# A minibinder against ClpS, one substitution at a time

The target is the ATP-dependent Clp protease adapter protein ClpS from Alphaproteobacteria: MTDPTTPSPPDDGGEAGIAVKTKPRTQRPPLYKVLLLNDDFTPMEFVVHILERLFGMTHAQAIEIMLTVHRKGVAVVGVFSHEIAETKVAQVMELARRQQHPLQCTMEKE

The starting design is a 73-residue minibinder: DYNERIAATLDRLEREEEEVARRFLARVRREGAGSPEMKAEIARFGRRLRAFFRFVGRERRAVRRRVAAELAQ

Predicted structure:
Amino acid sequence: MTDPTTPSPPDDGGEAGIAVKTKPRTQRPPLYKVLLLNDDFTPMEFVVHILERLFGMTHAQAIEIMLTVHRKGVAVVGVFSHEIAETKVAQVMELARRQQHPLQCTMEKE
Amino acid sequence: DYNERIAATLDRLEREEEEVARRFLARVRREGAGSPEMKAEIARFGRRLRAFFRFVGRERRAVRRRVAAELAQ
Repeated sequence: MTDPTTPSPPDDGGEAGIAVKTKPRTQRPPLYKVLLLNDDFTPMEFVVHILERLFGMTHAQAIEIMLTVHRKGVAVVGVFSHEIAETKVAQVMELARRQQHPLQCTMEKE
Repeated sequence: DYNERIAATLDRLEREEEEVARRFLARVRREGAGSPEMKAEIARFGRRLRAFFRFVGRERRAVRRRVAAELAQ
């Protein structure tokens, strides 16, 4: 009686189990862009100040981003988790309102 | 240094704004300046340029003031 020597290599699709079912939806929460919109009334110096204070830009970086807003109408000023993006938007809006500037700040999913 | 980086950024942004202005003026030459739409675009672009150069002028003066203060120390 011959013995079968049927080794069965079980290593096919080994990666299939890893991929998908375990964590795809929970591995990384979505990120959000914070956007600054241009208007004709908010002082450019105020926008530079906001970018330095709330987004950690150097003065030179803040000037460049402020002029991008001025030229293009909108610029991304940071990318954050949902909760941090909401906080940044609220902080921008509060500072602008306190100074009676019409500056608009919003966020969108990246 | 801080002041040098700002001055270099302003120099670059001025060169970029000059190129944008050259392209805009070339477009005006091609399309003509007579239509109400083009006249409005020319006025808006003029306001943009004035705002840009007013801001850059203030920043350059601020750089000069800071450098002068550093030298007086």

The site is mostly helical. The target's Met44, Val48, Ile63, Met66 and Leu67 form a hydrophobic surface, bordered by Glu45, Glu64, His59 and Ala60 and by the run of His70, Arg71 and Lys72. The binder meets it with helices 1 and 2. All structures and outcomes here come from computation, and none has been measured at the bench. Each round makes one substitution in the incumbent, the leading design at that point.

## Round 1: Phe55Glu

If you make Phe55Glu in this binder, predicted binding drops sharply. Phe55, on helix 2, nestles among the target's Met44, Glu45, Val48, Ile63 and Met66, whereas the variant cannot be placed reliably at all. A carboxylate is presumably a poor substitute for an aromatic ring in such greasy surroundings.

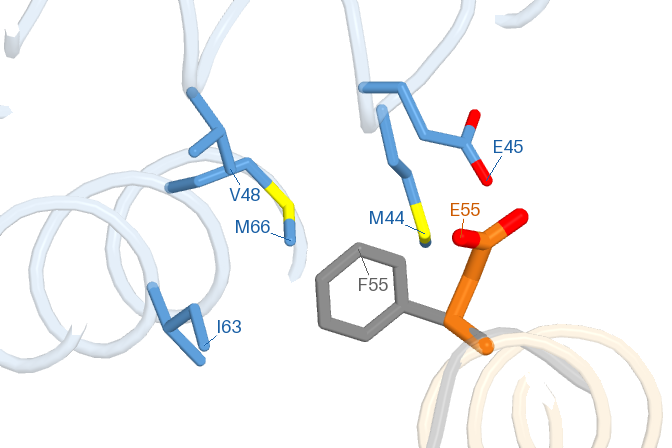
Phe55Glu laid onto the earlier pose, with the old side chain gray, the new one orange, and target Met44, Glu45, Val48, Ile63 and Met66 blue. Only one of the repeated predictions is pictured each time, with dashes for its possible hydrogen bonds; only those that persist from model to model count as bonds in the text.

## Round 2: Glu16Asp

In the Glu16Asp variant, the modelled association is weaker than in the incumbent. Glu16, on helix 1, forms a salt bridge with the target's Arg71, which aspartate only grazes. The backbone hydrogen bond from binder Leu13 to Arg71 also goes. The charge is unchanged, so the missing methylene probably leaves it out of reach.

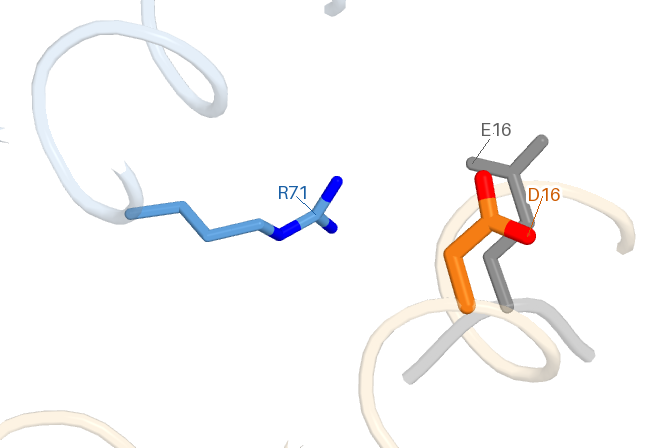
Glu16Asp beside target Arg71.

## Round 3: Glu59Lys

With Glu59Lys, the binder is expected to bind much worse. The binder's Glu59, on helix 2, hydrogen-bonds to the target's His59 and lies against both that histidine and Ile63. The lysine variant has no dependable placement, perhaps because an ammonium group cannot take over the carboxylate's role as hydrogen-bond acceptor.

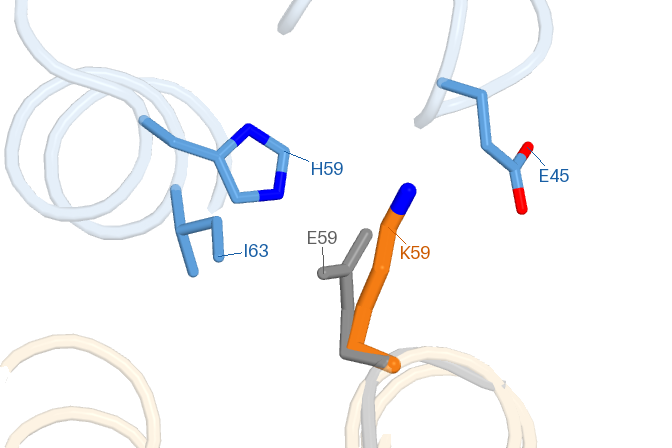
Glu59Lys laid onto the earlier pose, with target Glu45, His59 and Ile63.

## Round 4: Phe55Met

The Phe55Met variant's predicted engagement with the target fades severely. Methionine is hydrophobic and might seem suited to the hollow around the target's Met44, Val48, Ile63 and Met66, yet no convincing complex emerges. I infer that greasiness alone is insufficient, and that the ring's breadth and rigidity matter.

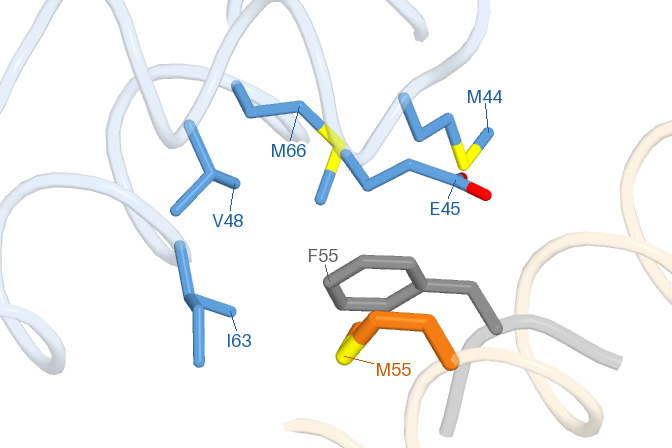
Phe55Met among target Met44, Glu45, Val48, Ile63 and Met66.

## Round 5: Asp11Arg

Asp11Arg is predicted to be about as good a binder as the incumbent. Neither side chain at this helix 1 position makes a lasting contact with the target, which probably explains why even a charge reversal passes unnoticed. We keep Asp11.

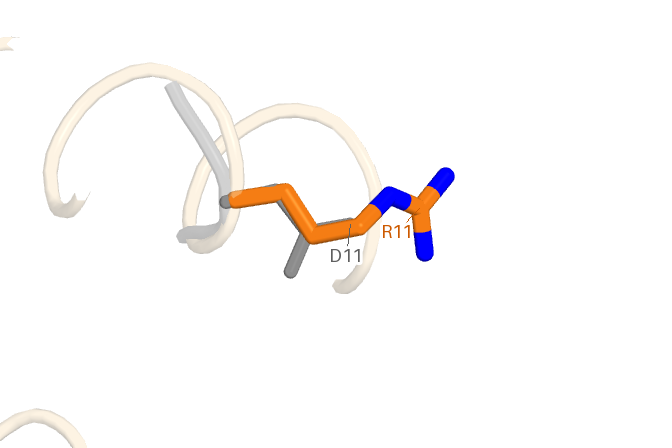
Asp11Arg, with no target residue near enough to draw.

## Round 6: Leu10Met

Make Leu10Met, and computed binding falls steeply. Leu10, on helix 1, only brushes the target's Ile63, yet the variant loses any well-defined binding mode. So light a contact does not explain the result. The leucine may help hold the binder's own helices together, but that is conjecture.

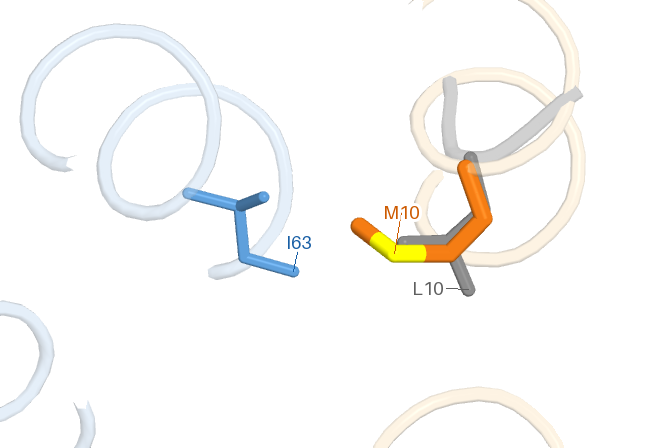
Leu10Met laid onto the earlier pose, near target Ile63.

## Round 7: Phe55Arg

In the Phe55Arg variant, the predicted interaction is far weaker than in the incumbent. Arginine could in principle pair with the target's Glu45, but no trustworthy arrangement appears. Acidic, basic and flexible nonpolar replacements have now fared alike, suggesting that the fit of the phenyl ring is what counts.

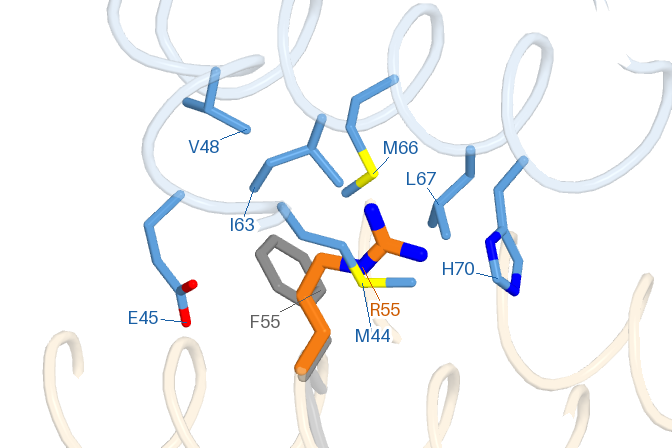
Phe55Arg laid onto the earlier pose, with target Met44, Glu45, Val48, Ile63, Met66, Leu67 and His70.

## Round 8: Val20Asp

With Val20Asp, the binder is predicted to bind better. Val20, on helix 1, has no persistent partner, while aspartate just reaches the target's Arg71. That contact is slight, so the likelier benefit is electrostatic, from placing an acid near the basic Arg71 and Lys72. This variant becomes the incumbent.

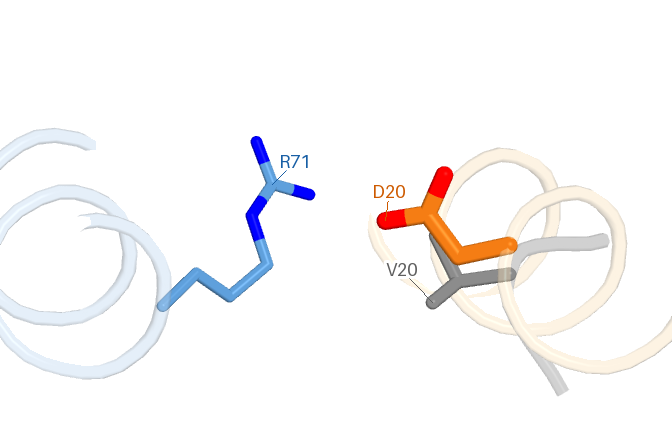
Val20Asp near target Arg71.

## Round 9: Phe52Arg

The Phe52Arg variant's modelled hold on the target loosens greatly. Phe52, on helix 2, rests against the target's Leu67, whereas arginine lies against Met44 and the binder settles differently. Binder Arg48 moves from Arg71 to Asp40, Arg5 leaves Ala60, and Thr9 and Glu16 lean on Ile63 and Arg71. These new contacts apparently cannot replace the ring's hydrophobic cover over Leu67.

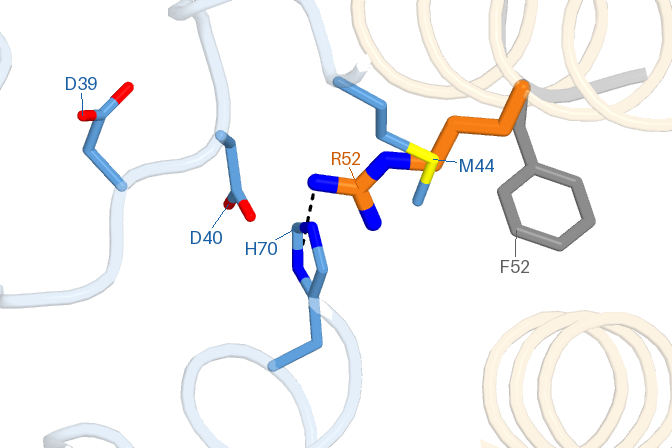
Phe52Arg, with the old binder laid onto the new pose beside target Asp39, Asp40, Met44 and His70.

## Round 10: Thr9Tyr

Thr9Tyr is a far worse binder than the incumbent, by prediction. Thr9, on helix 1, skims the target's Ala60 and Glu64, and with tyrosine there the complex becomes too uncertain to interpret. The gap may simply be too narrow for a phenol ring.

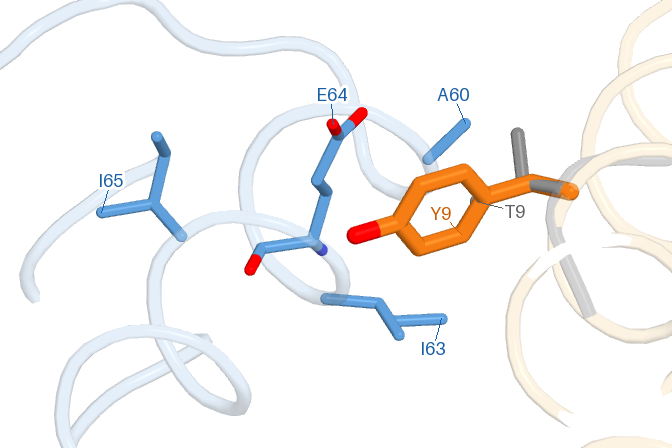
Thr9Tyr laid onto the earlier pose, with target Ala60, Ile63, Glu64 and Ile65.

## Round 11: Ile6Asn

If you make Ile6Asn, expected binding goes down a long way. Ile6, early in helix 1, sits snugly against the target's His59 and Ala60, while asparagine only glances off His59 and Ile63. Binder Arg5 also loses its contact with Ala60, and binder Glu59 its packing against His59. The branched nonpolar side chain seems to seat this whole end of the interface.

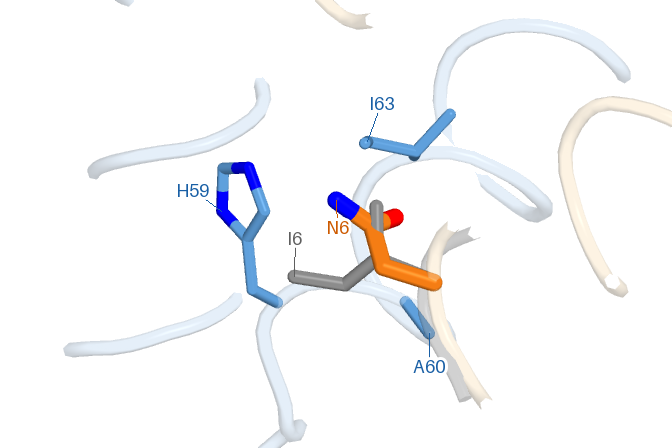
Ile6Asn beside target His59, Ala60 and Ile63.

## Round 12: Glu59Asp

In the Glu59Asp variant, the computed association is weaker than in the incumbent. Aspartate keeps the hydrogen bond and packing with the target's His59 but no longer reaches Ile63. Binder Tyr2 and Arg5 come away from His59 and Ala60, respectively. Taken with the larger loss for lysine, this suggests that the position needs both the acid and glutamate's length.

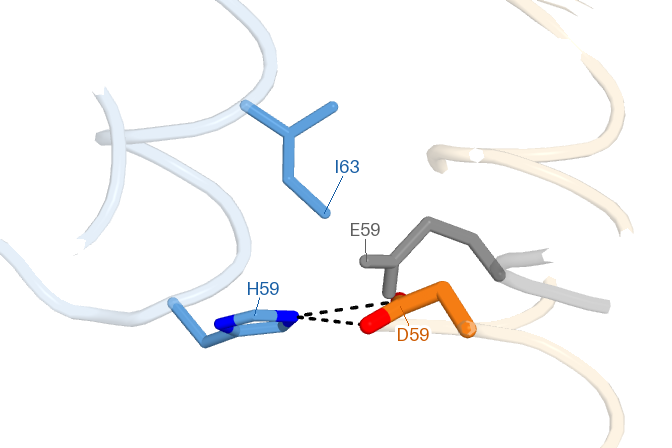
Glu59Asp beside target His59 and Ile63.

## Round 13: Arg48Lys

With Arg48Lys, the binder is expected to bind much better. Arg48, on helix 2, lies against the target's His70 and Arg71, putting two positive charges close together. Lysine stays against His70, gains hydrogen bonding there, including to the histidine's backbone, and no longer crowds Arg71. Binder Asp20 now forms a salt bridge with Lys72, and Phe52 gains contact with Arg71.

The side chain is still positive, so the benefit probably comes from where its charge sits. This is the new incumbent, carrying Val20Asp + Arg48Lys.

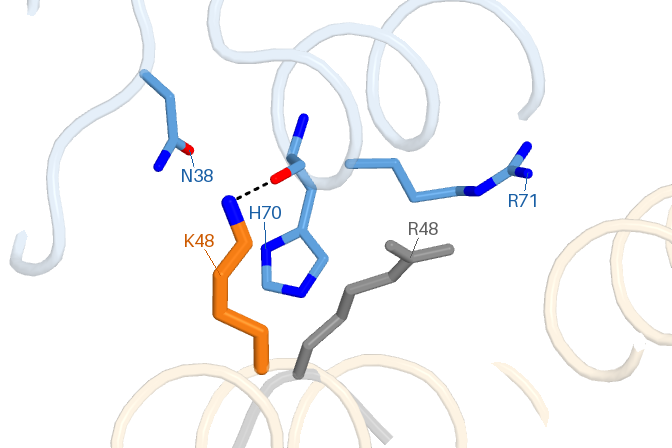
Arg48Lys with target Asn38, His70 and Arg71.

## Round 14: Tyr2Glu

The Tyr2Glu variant's predicted engagement remains about steady. At the start of helix 1, tyrosine's packing against the target's His59 gives way to hydrogen bonds with the backbone of His59 and Ala60, and binder Leu13 picks up Leu67. It looks like an even trade, and Tyr2 stays.

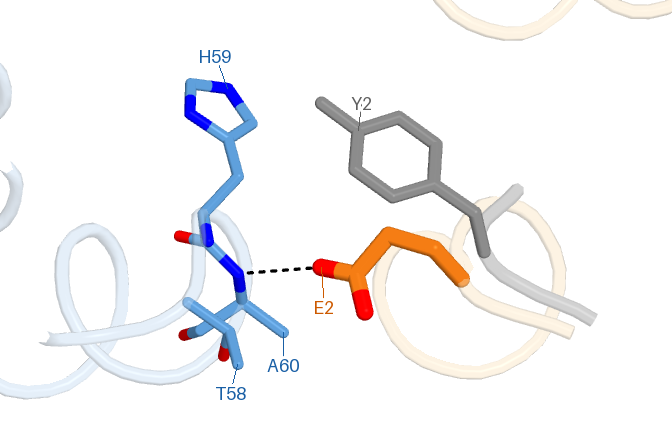
Tyr2Glu beside target Thr58, His59 and Ala60.

## Round 15: Ala51Pro

Ala51Pro is modelled as roughly the incumbent's equal. Ala51, on helix 2, lightly touches the target's Met44 and His70, and proline sits more firmly against His70. Proline usually strains a helix, so the added contact may offset a cost, though the contacts alone cannot tell us. Ala51 is retained.

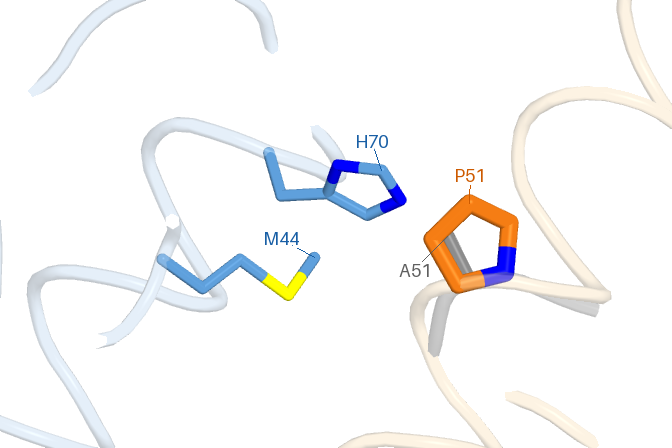
Ala51Pro near target Met44 and His70.

## Round 16: Glu17Trp

Make Glu17Trp, and predicted binding goes down. Glu17, on helix 1, lies along the target's Arg71 and forms a salt bridge with it. Tryptophan touches His70 and Arg71 but cannot pair with the charge. Binder Asp20 loses its bridge to Lys72, Phe52 loses Arg71, Phe55 loses Glu45, and the binder's Arg23 ends up near the like-charged Arg71. Charge pairing seems worth more here than aromatic surface.

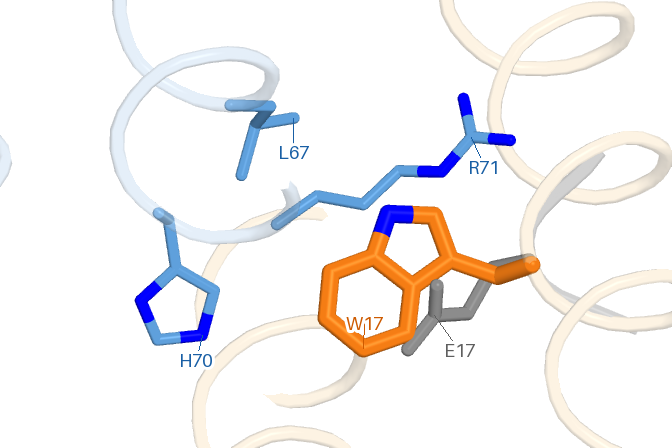
Glu17Trp with target Leu67, His70 and Arg71.

## Round 17: Leu13Tyr

In the Leu13Tyr variant, the modelled interaction is far weaker than in the incumbent. Leu13, on helix 1, rests on the target's Glu64, while tyrosine lies against Leu67 and hydrogen-bonds to Thr68. Binder Thr9 and Glu16 gain packing against Glu64 and Arg71, but the Glu17–Arg71 and Asp20–Lys72 salt bridges break, and binder Arg23 approaches Arg71. The ring probably nudges helix 1 out of register with its basic partners.

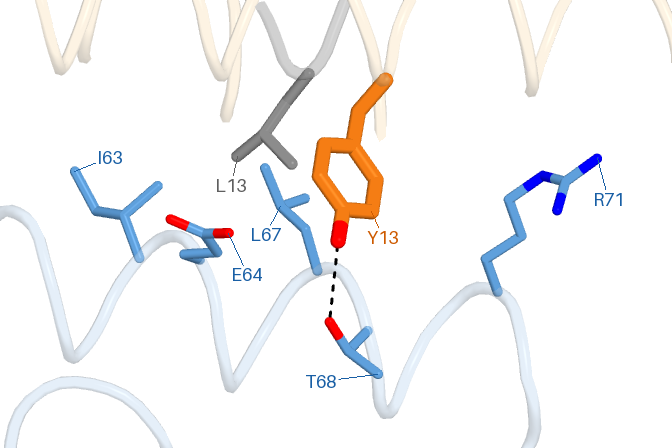
Leu13Tyr with target Ile63, Glu64, Leu67, Thr68 and Arg71.

## Round 18: Asp20Thr

With Asp20Thr, the binder is predicted to bind worse. In the incumbent, Asp20 forms salt bridges with the target's Arg71 and Lys72, whereas threonine merely grazes Arg71. Both neutral side chains, valine and threonine, have trailed aspartate, which points to negative charge as the useful feature.

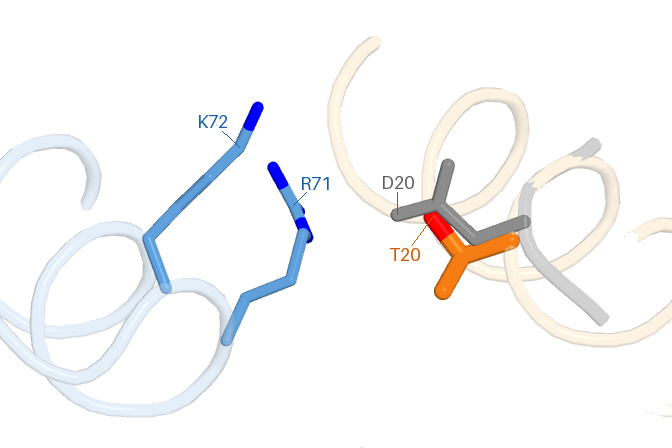
Asp20Thr beside target Arg71 and Lys72.

## Round 19: Leu13Phe

The Leu13Phe variant's computed engagement with the target declines. Phenylalanine keeps leucine's contact with the target's Glu64 and adds Leu67 and Arg71. As with tyrosine, though, the binder's Glu17 and Asp20 lose their bridges to Arg71 and Lys72, and its Arg23 nears Arg71. The shared pattern implicates the ring's bulk, with tyrosine's hydroxyl perhaps adding to the penalty.

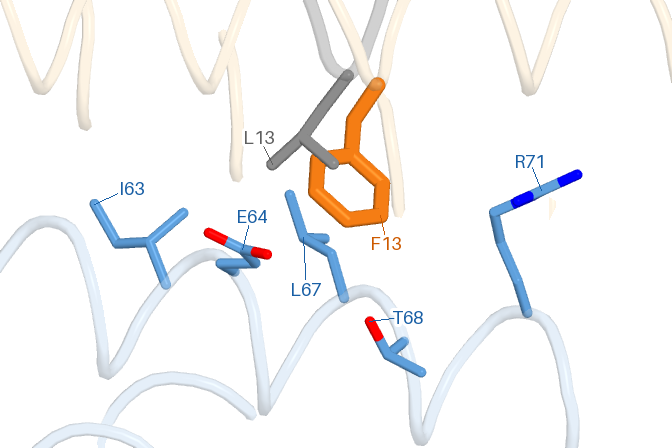
Leu13Phe with target Ile63, Glu64, Leu67, Thr68 and Arg71.

## The final design

The best design overall is Val20Asp + Arg48Lys, which has a confidently modelled interface and is predicted to bind far better than the start: DYNERIAATLDRLEREEEEDARRFLARVRREGAGSPEMKAEIARFGRKLRAFFRFVGRERRAVRRRVAAELAQ

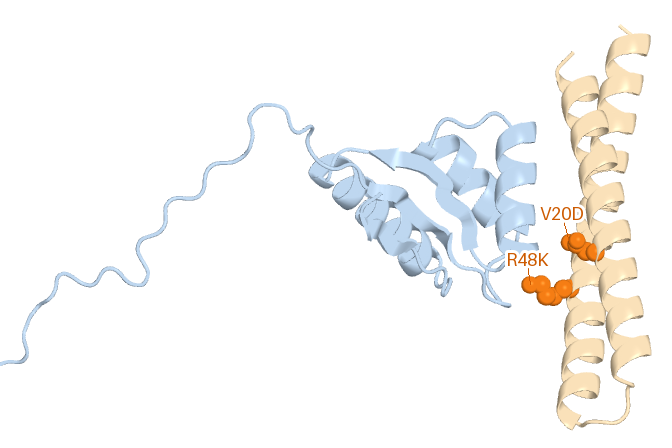
The final complex, with the target pale blue, the binder pale orange and the substituted side chains as orange spheres.

## What ClpS wants from a binder

The predictions favor an aromatic center on helix 2, with Phe55 in the hollow lined by the target's Met44, Val48, Ile63 and Met66, and Phe52 over Leu67. At the target's His59 and Ala60, they favor a branched hydrophobe at binder position 6 and a full-length glutamate at binder position 59.

Opposite Arg71 and Lys72, they favor acids that can reach, namely Glu16, Glu17 and Asp20, together with lysine over arginine at position 48, against His70. The binder's Arg12 and Arg58 pair with the target's Glu64 and Glu45, although neither was varied. Positions 2, 11 and 51 tolerate the one substitution tried at each.

The predictions argue against replacing either central phenylalanine, shortening or removing the contacting acids, and crowding Arg71 with positive charge. They also favor keeping Thr9, Leu10 and Leu13. Aromatic rings at positions 13 and 17 touch more of the target but bind worse in the models, apparently because they cost salt bridges.